A nanobody against a Kribbella DUF222 domain-containing protein

The target is a DUF222 domain-containing protein from Kribbella.

Target sequence: MDDRAVETMSGDELLSDADVIETAIEELLARRHQVIRRLDEIRYAEEIGAHDTARLIEKRYRLDPTEARRRVRLALALPKHPTVAAALAAPGHDLPDDAVVLSSAQADAIVSALEKLPQRANIPVEELDAAAGAMVEAARHMNPSDLRSLGEQVRNILDTDGPEPREAAARAREEVWVKKADDGVKFGGYLAGENAEKLQTVL

Starting nanobody, numbered sequentially along the chain: QVQLQESGGGLVQPGGSLRLSCAASGSTSGIQAMGWYRQAPGKQREPVAISLPQGIAMYAEPVKGRFTISRDNAQNKVYLQMNSLKPEDTAVYYCWLKQSGRSRGSWGQGTQVTVSS

Modelled complex:
């Protein structure tokens, strides 16, 4: 991409170039998942004296620990969800024109939601694949936050033992704090269920 | 904002059938999923069924084979056909939907279903 060409481009040309850039970024992210997965499979971090793959990439690229763990978690989870993995943007990808192509963030949202299902739930592979496929189709019009919210509902249906204790625990964690700052207030906390909905309504 | 209105609840004998309807009105663009939850007295709200894109329907285990969810996308309606009803199906049934670009789903007011002889 030529930096000087940007100043001479029309809005349509700029948007077209932005689309090319986004595609290239997502292809690189898809490759990075594969690289991280393989580094973990061969236990390369341990071979060179690092504690694990997440610690290796955390130090090497100066990532926050949560981000490093997120990258490894996603890389290791993707092969377990072939419908999601197949929908990622990859070099030489040959999908029908109307097929959904996921961003890495969308794939992370879907996979993270499904990975929260406990092993004891013993979900049939066919149901899990169908759920993943439905969420991939939803991604046509849903951002990662939308997909996480949808995934919670999908998970609630798949795990009949899961949602009841979680709602009670969420209600028990409700708290709100307010403190004075300069010319206003700072506030924060956690609200669940009906109280969370009431707050969203006033904002 | 979107409004959801349930209908079709009522009293039915065990083994009977009911069909719930839910109509969405107002700001209805971008509806991606619609579904049903229920809450029995003294219990927490639990999922029943969800209609996802591409005609994918998912059902909670207690209702599989007995309940069928369907949608009319042109009218922004979702239906729940409930067959072989049991006393344990007695609950308030809530319509739910999820729109793209909204961080939260939207809920209806609920409709009572009572299964009793």
């Amino acid at each position: 991409m030529d930096d000087r060409a940007v100043e001479t481009m029309s809005g349509d040309e700029l948007l077209s170039d932005a689309d090319v850039i986004e595609t290239a970024i997502e292809e690189l992210l898809a490759r990075r998942h594969q690289v991280i997965r393989r580094l973990d499979e061969i236990r390369y971090a341990e071979e060179i004296g690092a504690h694990d793959t997440a610690r290796l990439i955390e130090k090497r690229y100066r990532l926050d620990p949560t981000e490093a763990r997120r990258r490894v978690r996603l890389a290791l989870a993707l092969p377990k969800h072939p419908t999601v993995a197949a929908a990622l943007a990859a070099p030489g990808h040959d999908l029908p024109d109307d097929a959904v192509v996921l961003s890495s963030a969308q794939a992370d949202a879907i996979v993270s939601a499904l990975e929260k299902l406990p092993q004891r739930a013993n979900i049939p592979v066919e149901e899990l694949d169908a759920a993943a496929g439905a969420m991939v189709e939803a991604a046509r019009h849903m951002n990662p936050s939308d997909l996480r919210s949808l995934g919670e509902q999908v998970r609630n249906i798949l795990d009949t033992d899961g949602p009841e204790p979680r709602e009670a625990a969420a209600r028990a964690r409700e708290e709100v704090w307010v403190k004075k700052a300069d010319d206003g207030v700072k506030f924060g906390g956690y609200l669940a269920g009906e109280n969370a909905e009431k707050l969203q309504t006033v904002l | 904002q979107v409004q959801l209105q349930e209908s079709g609840g009522g009293l039915v004998q065990p083994g009977g059938s009911l069909r719930l309807s839910c109509a969405a009105s107002g700001s209805t663009s971008g509806i991606q999923a619609m579904g049903w939850y229920r809450q029995a007295p003294g219990k927490q709200r639990e999922p029943v069924a969800i209609s996802l894109p591409q005609g994918i329907a998912m059902y909670a285990e207690p209702v599989k084979g007995r309940f069928t969810i369907s949608r009319d996308n042109a009218q922004n309606k979702v239906y729940l056909q409930m067959n072989s009803l049991k006393p344990e199906d007695t609950a308030v049934y809530y319509c739910w939907l999820k729109q793209s670009g909204r961080s939260r789903g939207s809920w209806g007011q609920g409709t009572q279903v009572t299964v009793s002889s």

All structures and binding changes here are computed predictions, not measurements.

The first variant is Leu52Tyr/Gly101Ser, and its predicted outcome for engagement of the target is a large loss. In the starting binder, Leu52 of CDR2 rests against target Ala134 and Leu150, while the backbone of Gly101 in CDR3 hydrogen-bonds to target Asp146. The variant cannot be placed reliably on the target. Tyrosine may be too bulky for the leucine's site, or serine may disturb a loop shape that needs glycine, but the two effects cannot be separated.

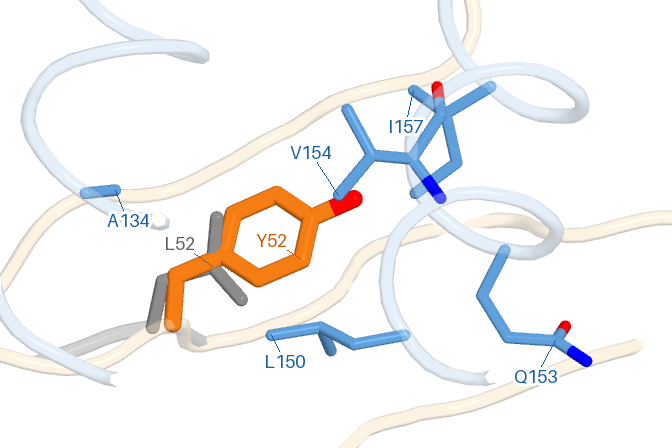
Leu52Tyr laid onto the earlier pose, with the old side chain gray, the new one orange, and target Ala134, Leu150, Gln153, Val154 and Ile157 blue. These views use one predicted model apiece and draw its polar contacts as dashes; the text goes by what most predictions agree on, which may be fewer bonds.

Owing to Met58Trp, the modelled complex weakens greatly. Binder Met58, in CDR2, lies on a nonpolar helical patch formed by target Ala131, Val154, Ile157 and Leu158. With tryptophan there, no dependable pose emerges. A flexible methionine can follow such a surface, whereas a broad, rigid indole probably cannot fit. The starting design remains the running best.

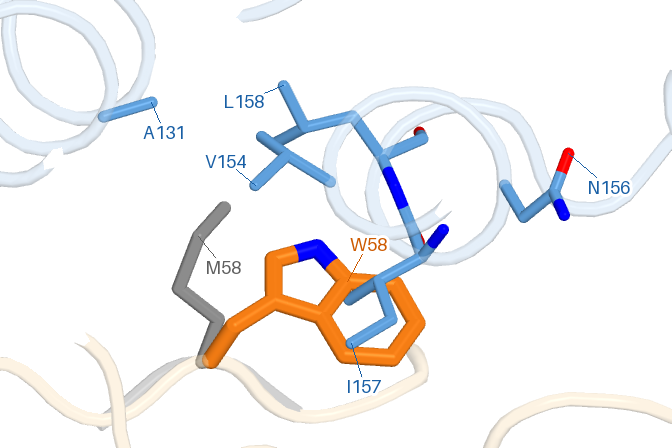
Met58Trp laid onto the earlier pose, beside target Ala131, Val154, Ile157 and Leu158.

Arg102Asp is predicted to make the nanobody a tighter binder than the running best. This CDR3 residue only grazes target Asp146, whether as arginine or as aspartate, so direct contacts do not explain the gain. Local charge alone would even suggest the opposite result. Arg102Asp is carried forward.

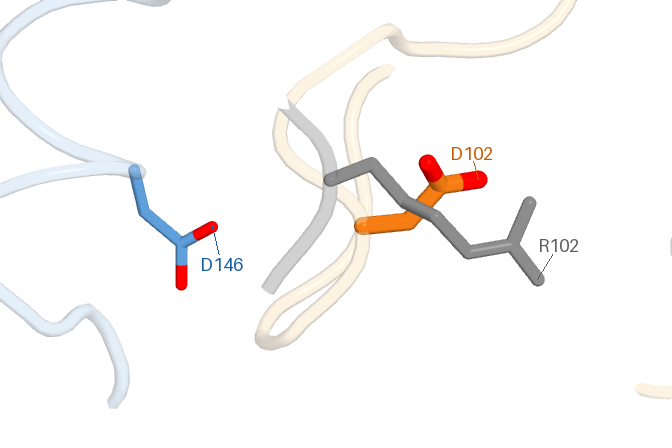
Arg102Asp, shown with target Asp146.

Once Pro53Asp is introduced, the predicted interaction with the target persists about unaltered. Binder Pro53, in CDR2, sits against target Glu137 and Ala138, while the aspartate merely brushes target His141. Elsewhere, binder Ile50 gains contact with target Gln153, which may offset the lost packing. The running best keeps its proline.

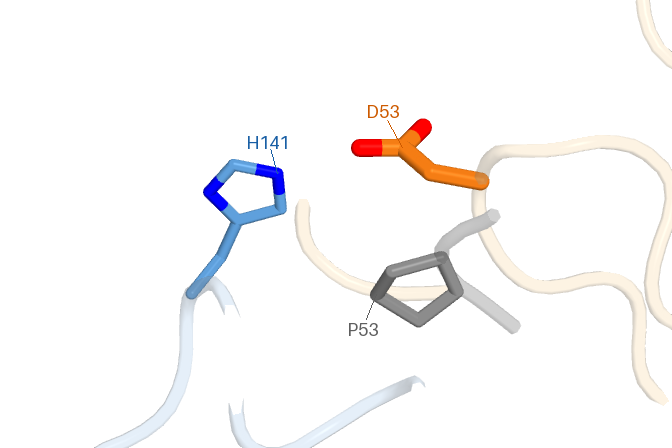
Pro53Asp near target His141, with the old binder laid onto the new pose.

The computed affinity conferred by Gln32Ile roughly equals that of the running best. Binder Gln32, in CDR1, lies against target His141 and Met142. Isoleucine keeps both partners and also reaches target Ala138, but the added nonpolar contact brings no evident benefit, and the substitution is not kept.

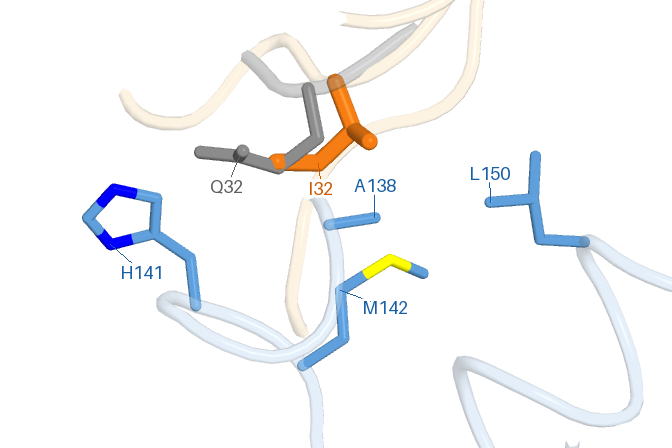
Gln32Ile, shown with target Ala138, His141, Met142 and Leu150.

For Tyr59Val/Lys98Leu, the predicted outcome is improved engagement of the target. Binder Lys98, in CDR3, touches target Met142 and forms a salt bridge with Asp146. Leucine gives up the bridge and settles against target Met142, Ser149 and Leu150. A nonpolar side chain plausibly suits this partly hydrophobic site better than a charge that must shed water to enter it. Binder position 59, in CDR2, only skims target Ile157 before and after. The contacts thus point toward Leu98, but neither substitution is tested alone. Both join Arg102Asp in the running best.

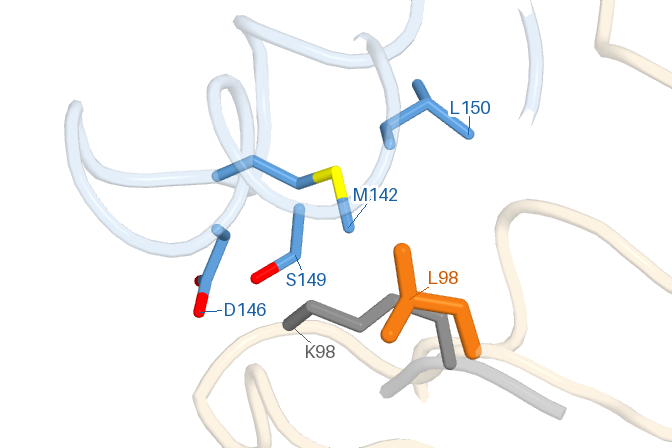
Lys98Leu, shown with target Met142, Asp146, Ser149 and Leu150.

Owing to Ser100Arg, the complex is predicted to weaken. Binder Ser100, in CDR3, nestles against target His141 and hydrogen-bonds to its backbone, whereas arginine makes only glancing contact with target His141 and Asp146. Binder Gln32 gains a hydrogen bond to target Asp146, but the losses include the contact of binder Leu98 with target Met142 and the backbone bond of binder Ser103 to target Ser149. A long side chain seems a poor replacement for a hydroxyl working at close range.

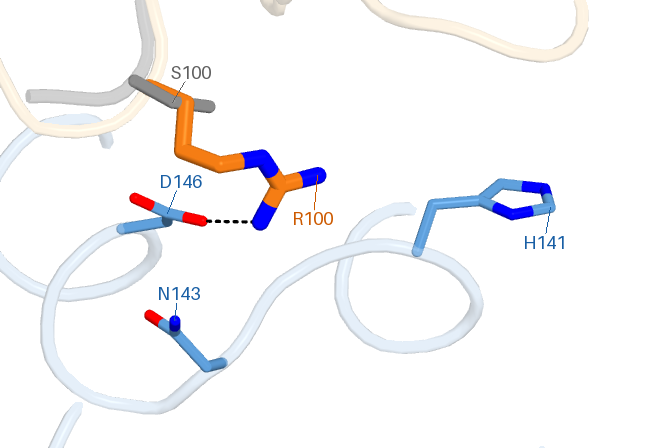
Ser100Arg near target His141, Asn143 and Asp146, with the old binder laid onto the new pose.

Gln32Leu is expected to leave binding neither appreciably tighter nor looser than in the running best. The leucine keeps target Met142 and exchanges His141 for Asp146. The pose shifts, so that binder Leu52 leaves target Ala134 and binder Pro53 moves from target Glu137 and Ala138 to Met142. The gains and losses apparently balance, and Gln32 stays.

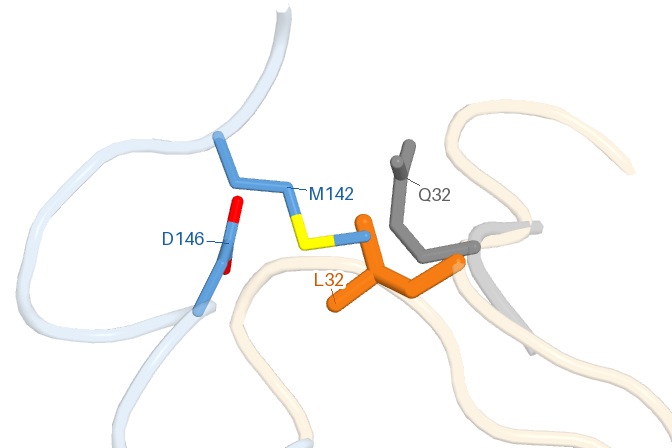
Gln32Leu near target Met142 and Asp146, with the old binder laid onto the new pose.

Once Gly101Ala/Ser103Lys is introduced, the modelled interaction weakens sharply. In the running best, the backbones of these CDR3 residues hydrogen-bond to target Asp146 and Ser149, respectively. In the variant the pose shifts and both bonds disappear. Binder Ala101 has no lasting contact, while Lys103 forms a salt bridge with target Asp146 and leans on Ser149. The new ion pair seems not to repay the disruption of the loop, although either substitution could be responsible.

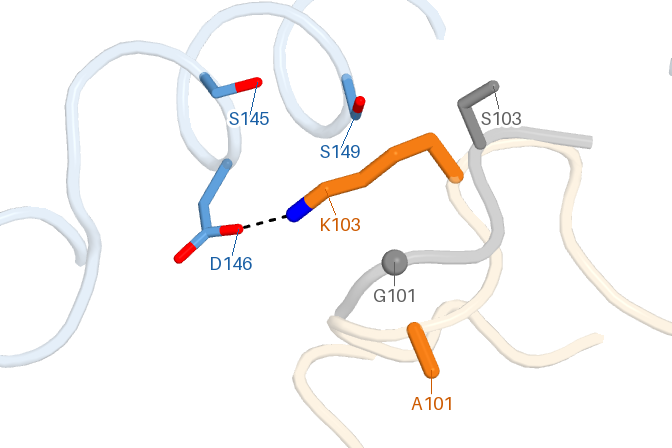
Gly101Ala/Ser103Lys near target Ser145, Asp146 and Ser149, with the old binder laid onto the new pose.

The predicted affinity conferred by Ser100Lys trails that of the running best. Lysine trades the serine's hydrogen bond to the backbone of target His141 for a salt bridge with target Asp146. The binder shifts, gaining hydrogen bonds through Gln32 and Gln54, but its Pro53 comes away from target Glu137 and Ala138. Since arginine also fares worse here, the short serine and its hydrogen bond probably matter more than charge pairing.

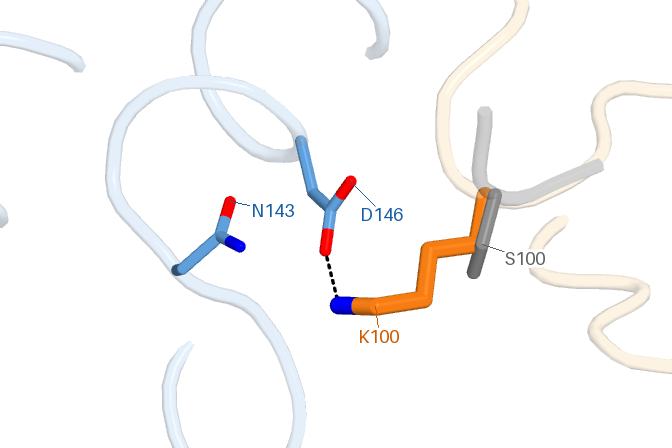
Ser100Lys near target Asn143 and Asp146, with the old binder laid onto the new pose.

Met58Trp is tried again, now alongside Val59, Leu98 and Asp102, and the computed outcome for target engagement is a large loss. The methionine's fit against target Ala131, Val154, Ile157 and Leu158 again gives way to a complex with no trustworthy pose. The same result in a different background suggests a local problem, most likely the bulk of the ring.

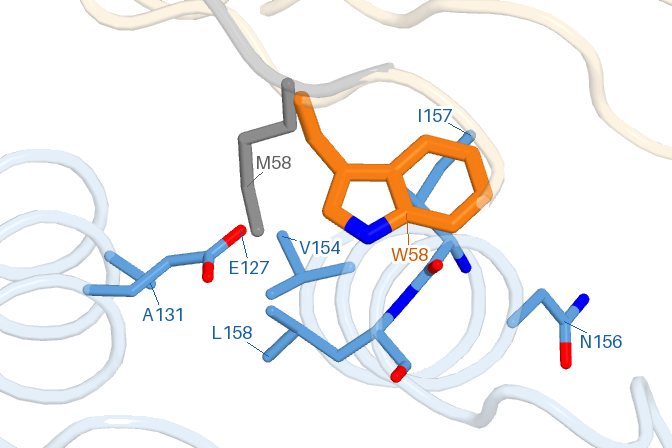
Met58Trp laid onto the earlier pose, beside target Glu127, Ala131, Val154, Ile157 and Leu158.

Owing to Pro53Leu, the modelled complex weakens. Leucine is nonpolar, yet it fails to take over the proline's packing against target Glu137 and Ala138, and it scarcely reaches target His141. The proline's compact shape, or its restraint of the CDR2 backbone, may count for more than hydrophobicity.

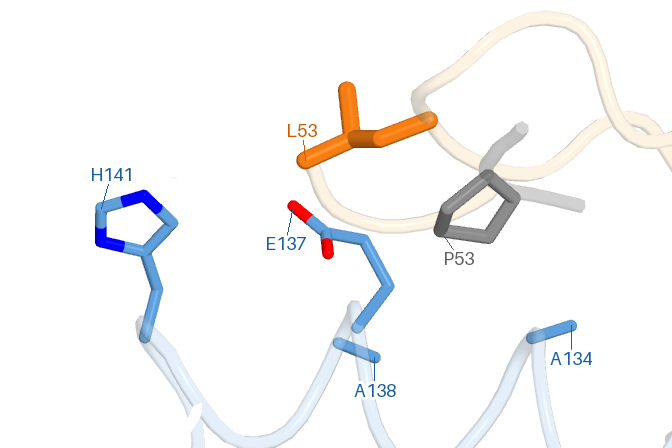
Pro53Leu, shown with target Ala134, Glu137, Ala138 and His141.

With Met58Gln, the nanobody is predicted to bind about as tightly as the running best. Glutamine retains contact with target Leu158 but lets go of Ala131, Val154 and Ile157. Set beside the tryptophan results, this suggests that binder position 58 needs a slender, flexible side chain more than it needs full coverage of the nonpolar patch. Met58 is retained.

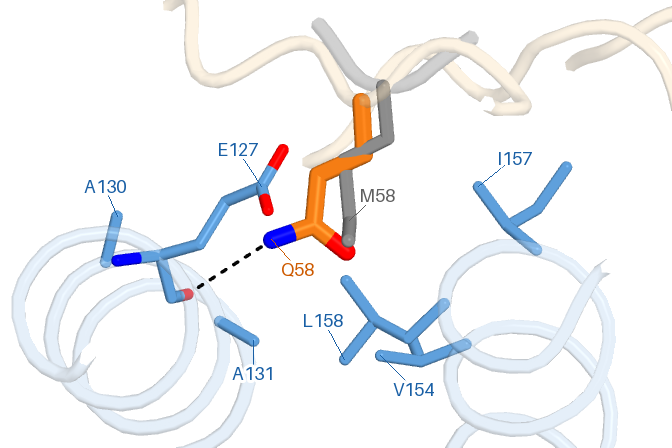
Met58Gln, shown with target Ala131, Val154, Ile157 and Leu158.

Once Pro53Phe is introduced, the computed interaction between binder and target weakens. The proline's contacts with target Glu137 and Ala138 vanish, and the aromatic ring finds no consistent partner. As with leucine, a larger nonpolar group appears to be of no use where it cannot lie against the helix.

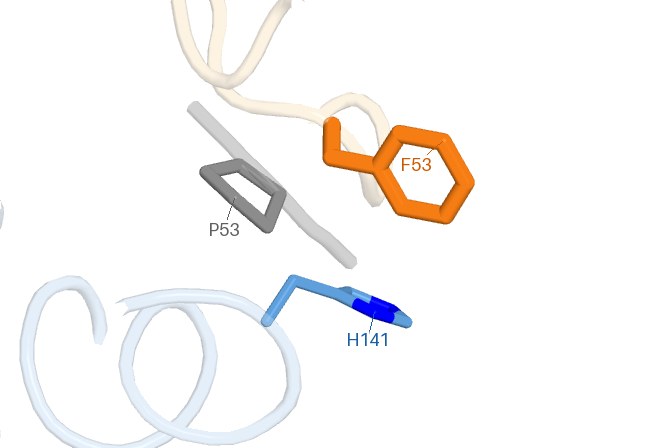
Pro53Phe near target His141, with the old binder laid onto the new pose.

Pro53Asp returns, this time in a binder carrying Tyr59Val/Lys98Leu, and its predicted affinity trails that of the running best. Aspartate again hardly meets target His141, and binder Ile50 again gains target Gln153. Now, however, the pose shifts. Binder Gln54 and Leu98 lose their packing against target Glu137 and Met142, respectively, and binder Ser100 loses its hydrogen bond to target His141. Whether a substitution is tolerated can apparently depend on the rest of the interface.

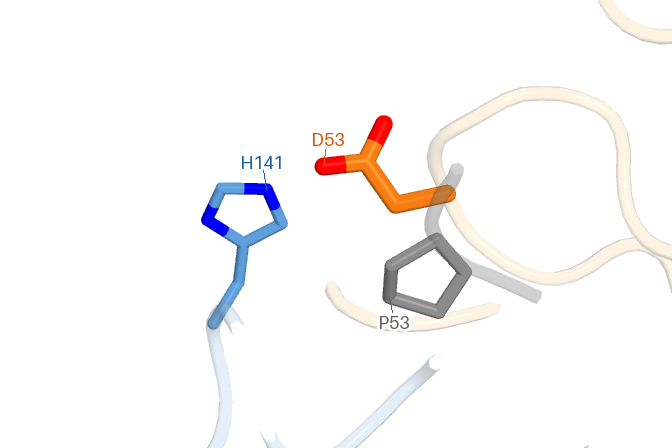
Pro53Asp beside target His141, with the old binder laid onto the new pose.

The predicted outcome of Gly105Leu for engagement of the target is an improvement. Binder Gly105, in CDR3, makes no persistent contact, whereas leucine lies against target Gln153. Binder Ile50 also meets that glutamine, and the backbones of binder Asp102 and Ser103 gain hydrogen bonds to target Asp146. In exchange, binder Met58 parts from target Val154 and Ile157, and binder Leu98 from target Met142. The leucine probably fills unused space and helps seat CDR3 along the helix. It is carried forward.

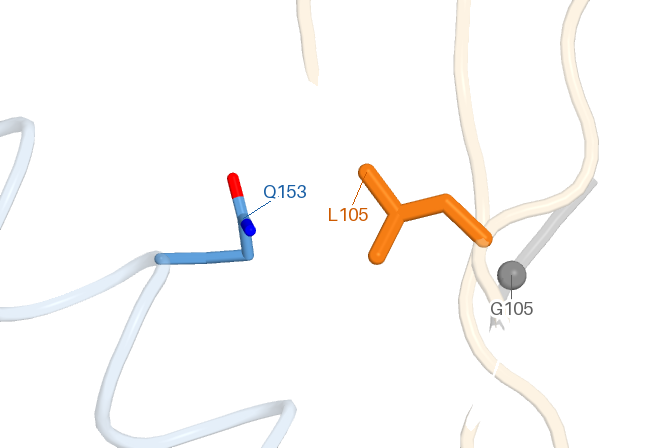
Gly105Leu, shown with target Gln153.

With Gln32Val, the modelled complex holds about as well as before. Valine contacts target Ala138 and Met142 in place of His141 and Met142, and binder Ser100 loses its hydrogen bond to the backbone of target His141. That bond is evidently not indispensable, so its loss is unlikely to be the whole explanation for the results with arginine and lysine at position 100. Gln32 is kept.

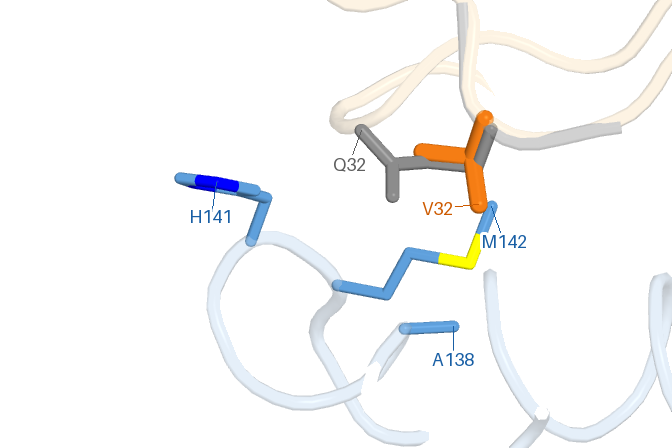
Gln32Val, shown with target Ala138, His141 and Met142.

The best design overall is Tyr59Val/Lys98Leu/Arg102Asp/Gly105Leu. It is predicted to bind far better than the starting nanobody, with a confidently modelled interface.

Final sequence: QVQLQESGGGLVQPGGSLRLSCAASGSTSGIQAMGWYRQAPGKQREPVAISLPQGIAMVAEPVKGRFTISRDNAQNKVYLQMNSLKPEDTAVYYCWLLQSGDSRLSWGQGTQVTVSS

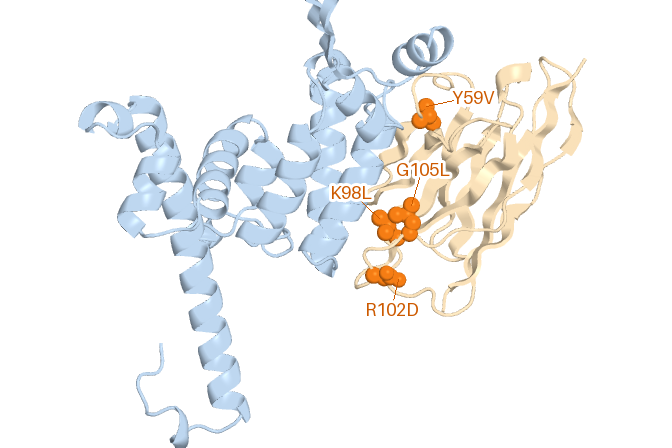
The whole final complex, with the target pale blue, the binder pale orange and the side chains that differ from the start as orange spheres.

The predictions favor a binder that covers this target's helices with moderately sized nonpolar side chains. Binder Leu52 meets target Ala134, Leu150 and Val154, binder Leu98 meets target Ser149 and Leu150, and binder Ile50, Trp96 and Leu105 gather around target Gln153. Polar contacts complete the interface. The backbone of binder residues 101 to 103 hydrogen-bonds to target Asp146, and at positions never varied, binder Tyr37 bonds to target Gln153 and Asn156, binder Gln54 to target Glu137, and binder Lys64 pairs with target Glu127.

Within the binder, the predictions favor compact proline at 53, a slim methionine or glutamine at 58, small serine at 100, aspartate over arginine at 102 and leucine at 105. Valine at 59 with leucine at 98 is favored as a pair, and the case for keeping Leu52, Gly101 and Ser103 likewise rests on paired substitutions. Position 32 accepts glutamine or a branched aliphatic residue about equally. The changes to avoid are tryptophan at 58, larger or acidic replacements for Pro53, and long positive side chains in the stretch of CDR3 facing target Asp146, where the modelled designs do better with backbone hydrogen bonds than with a salt bridge.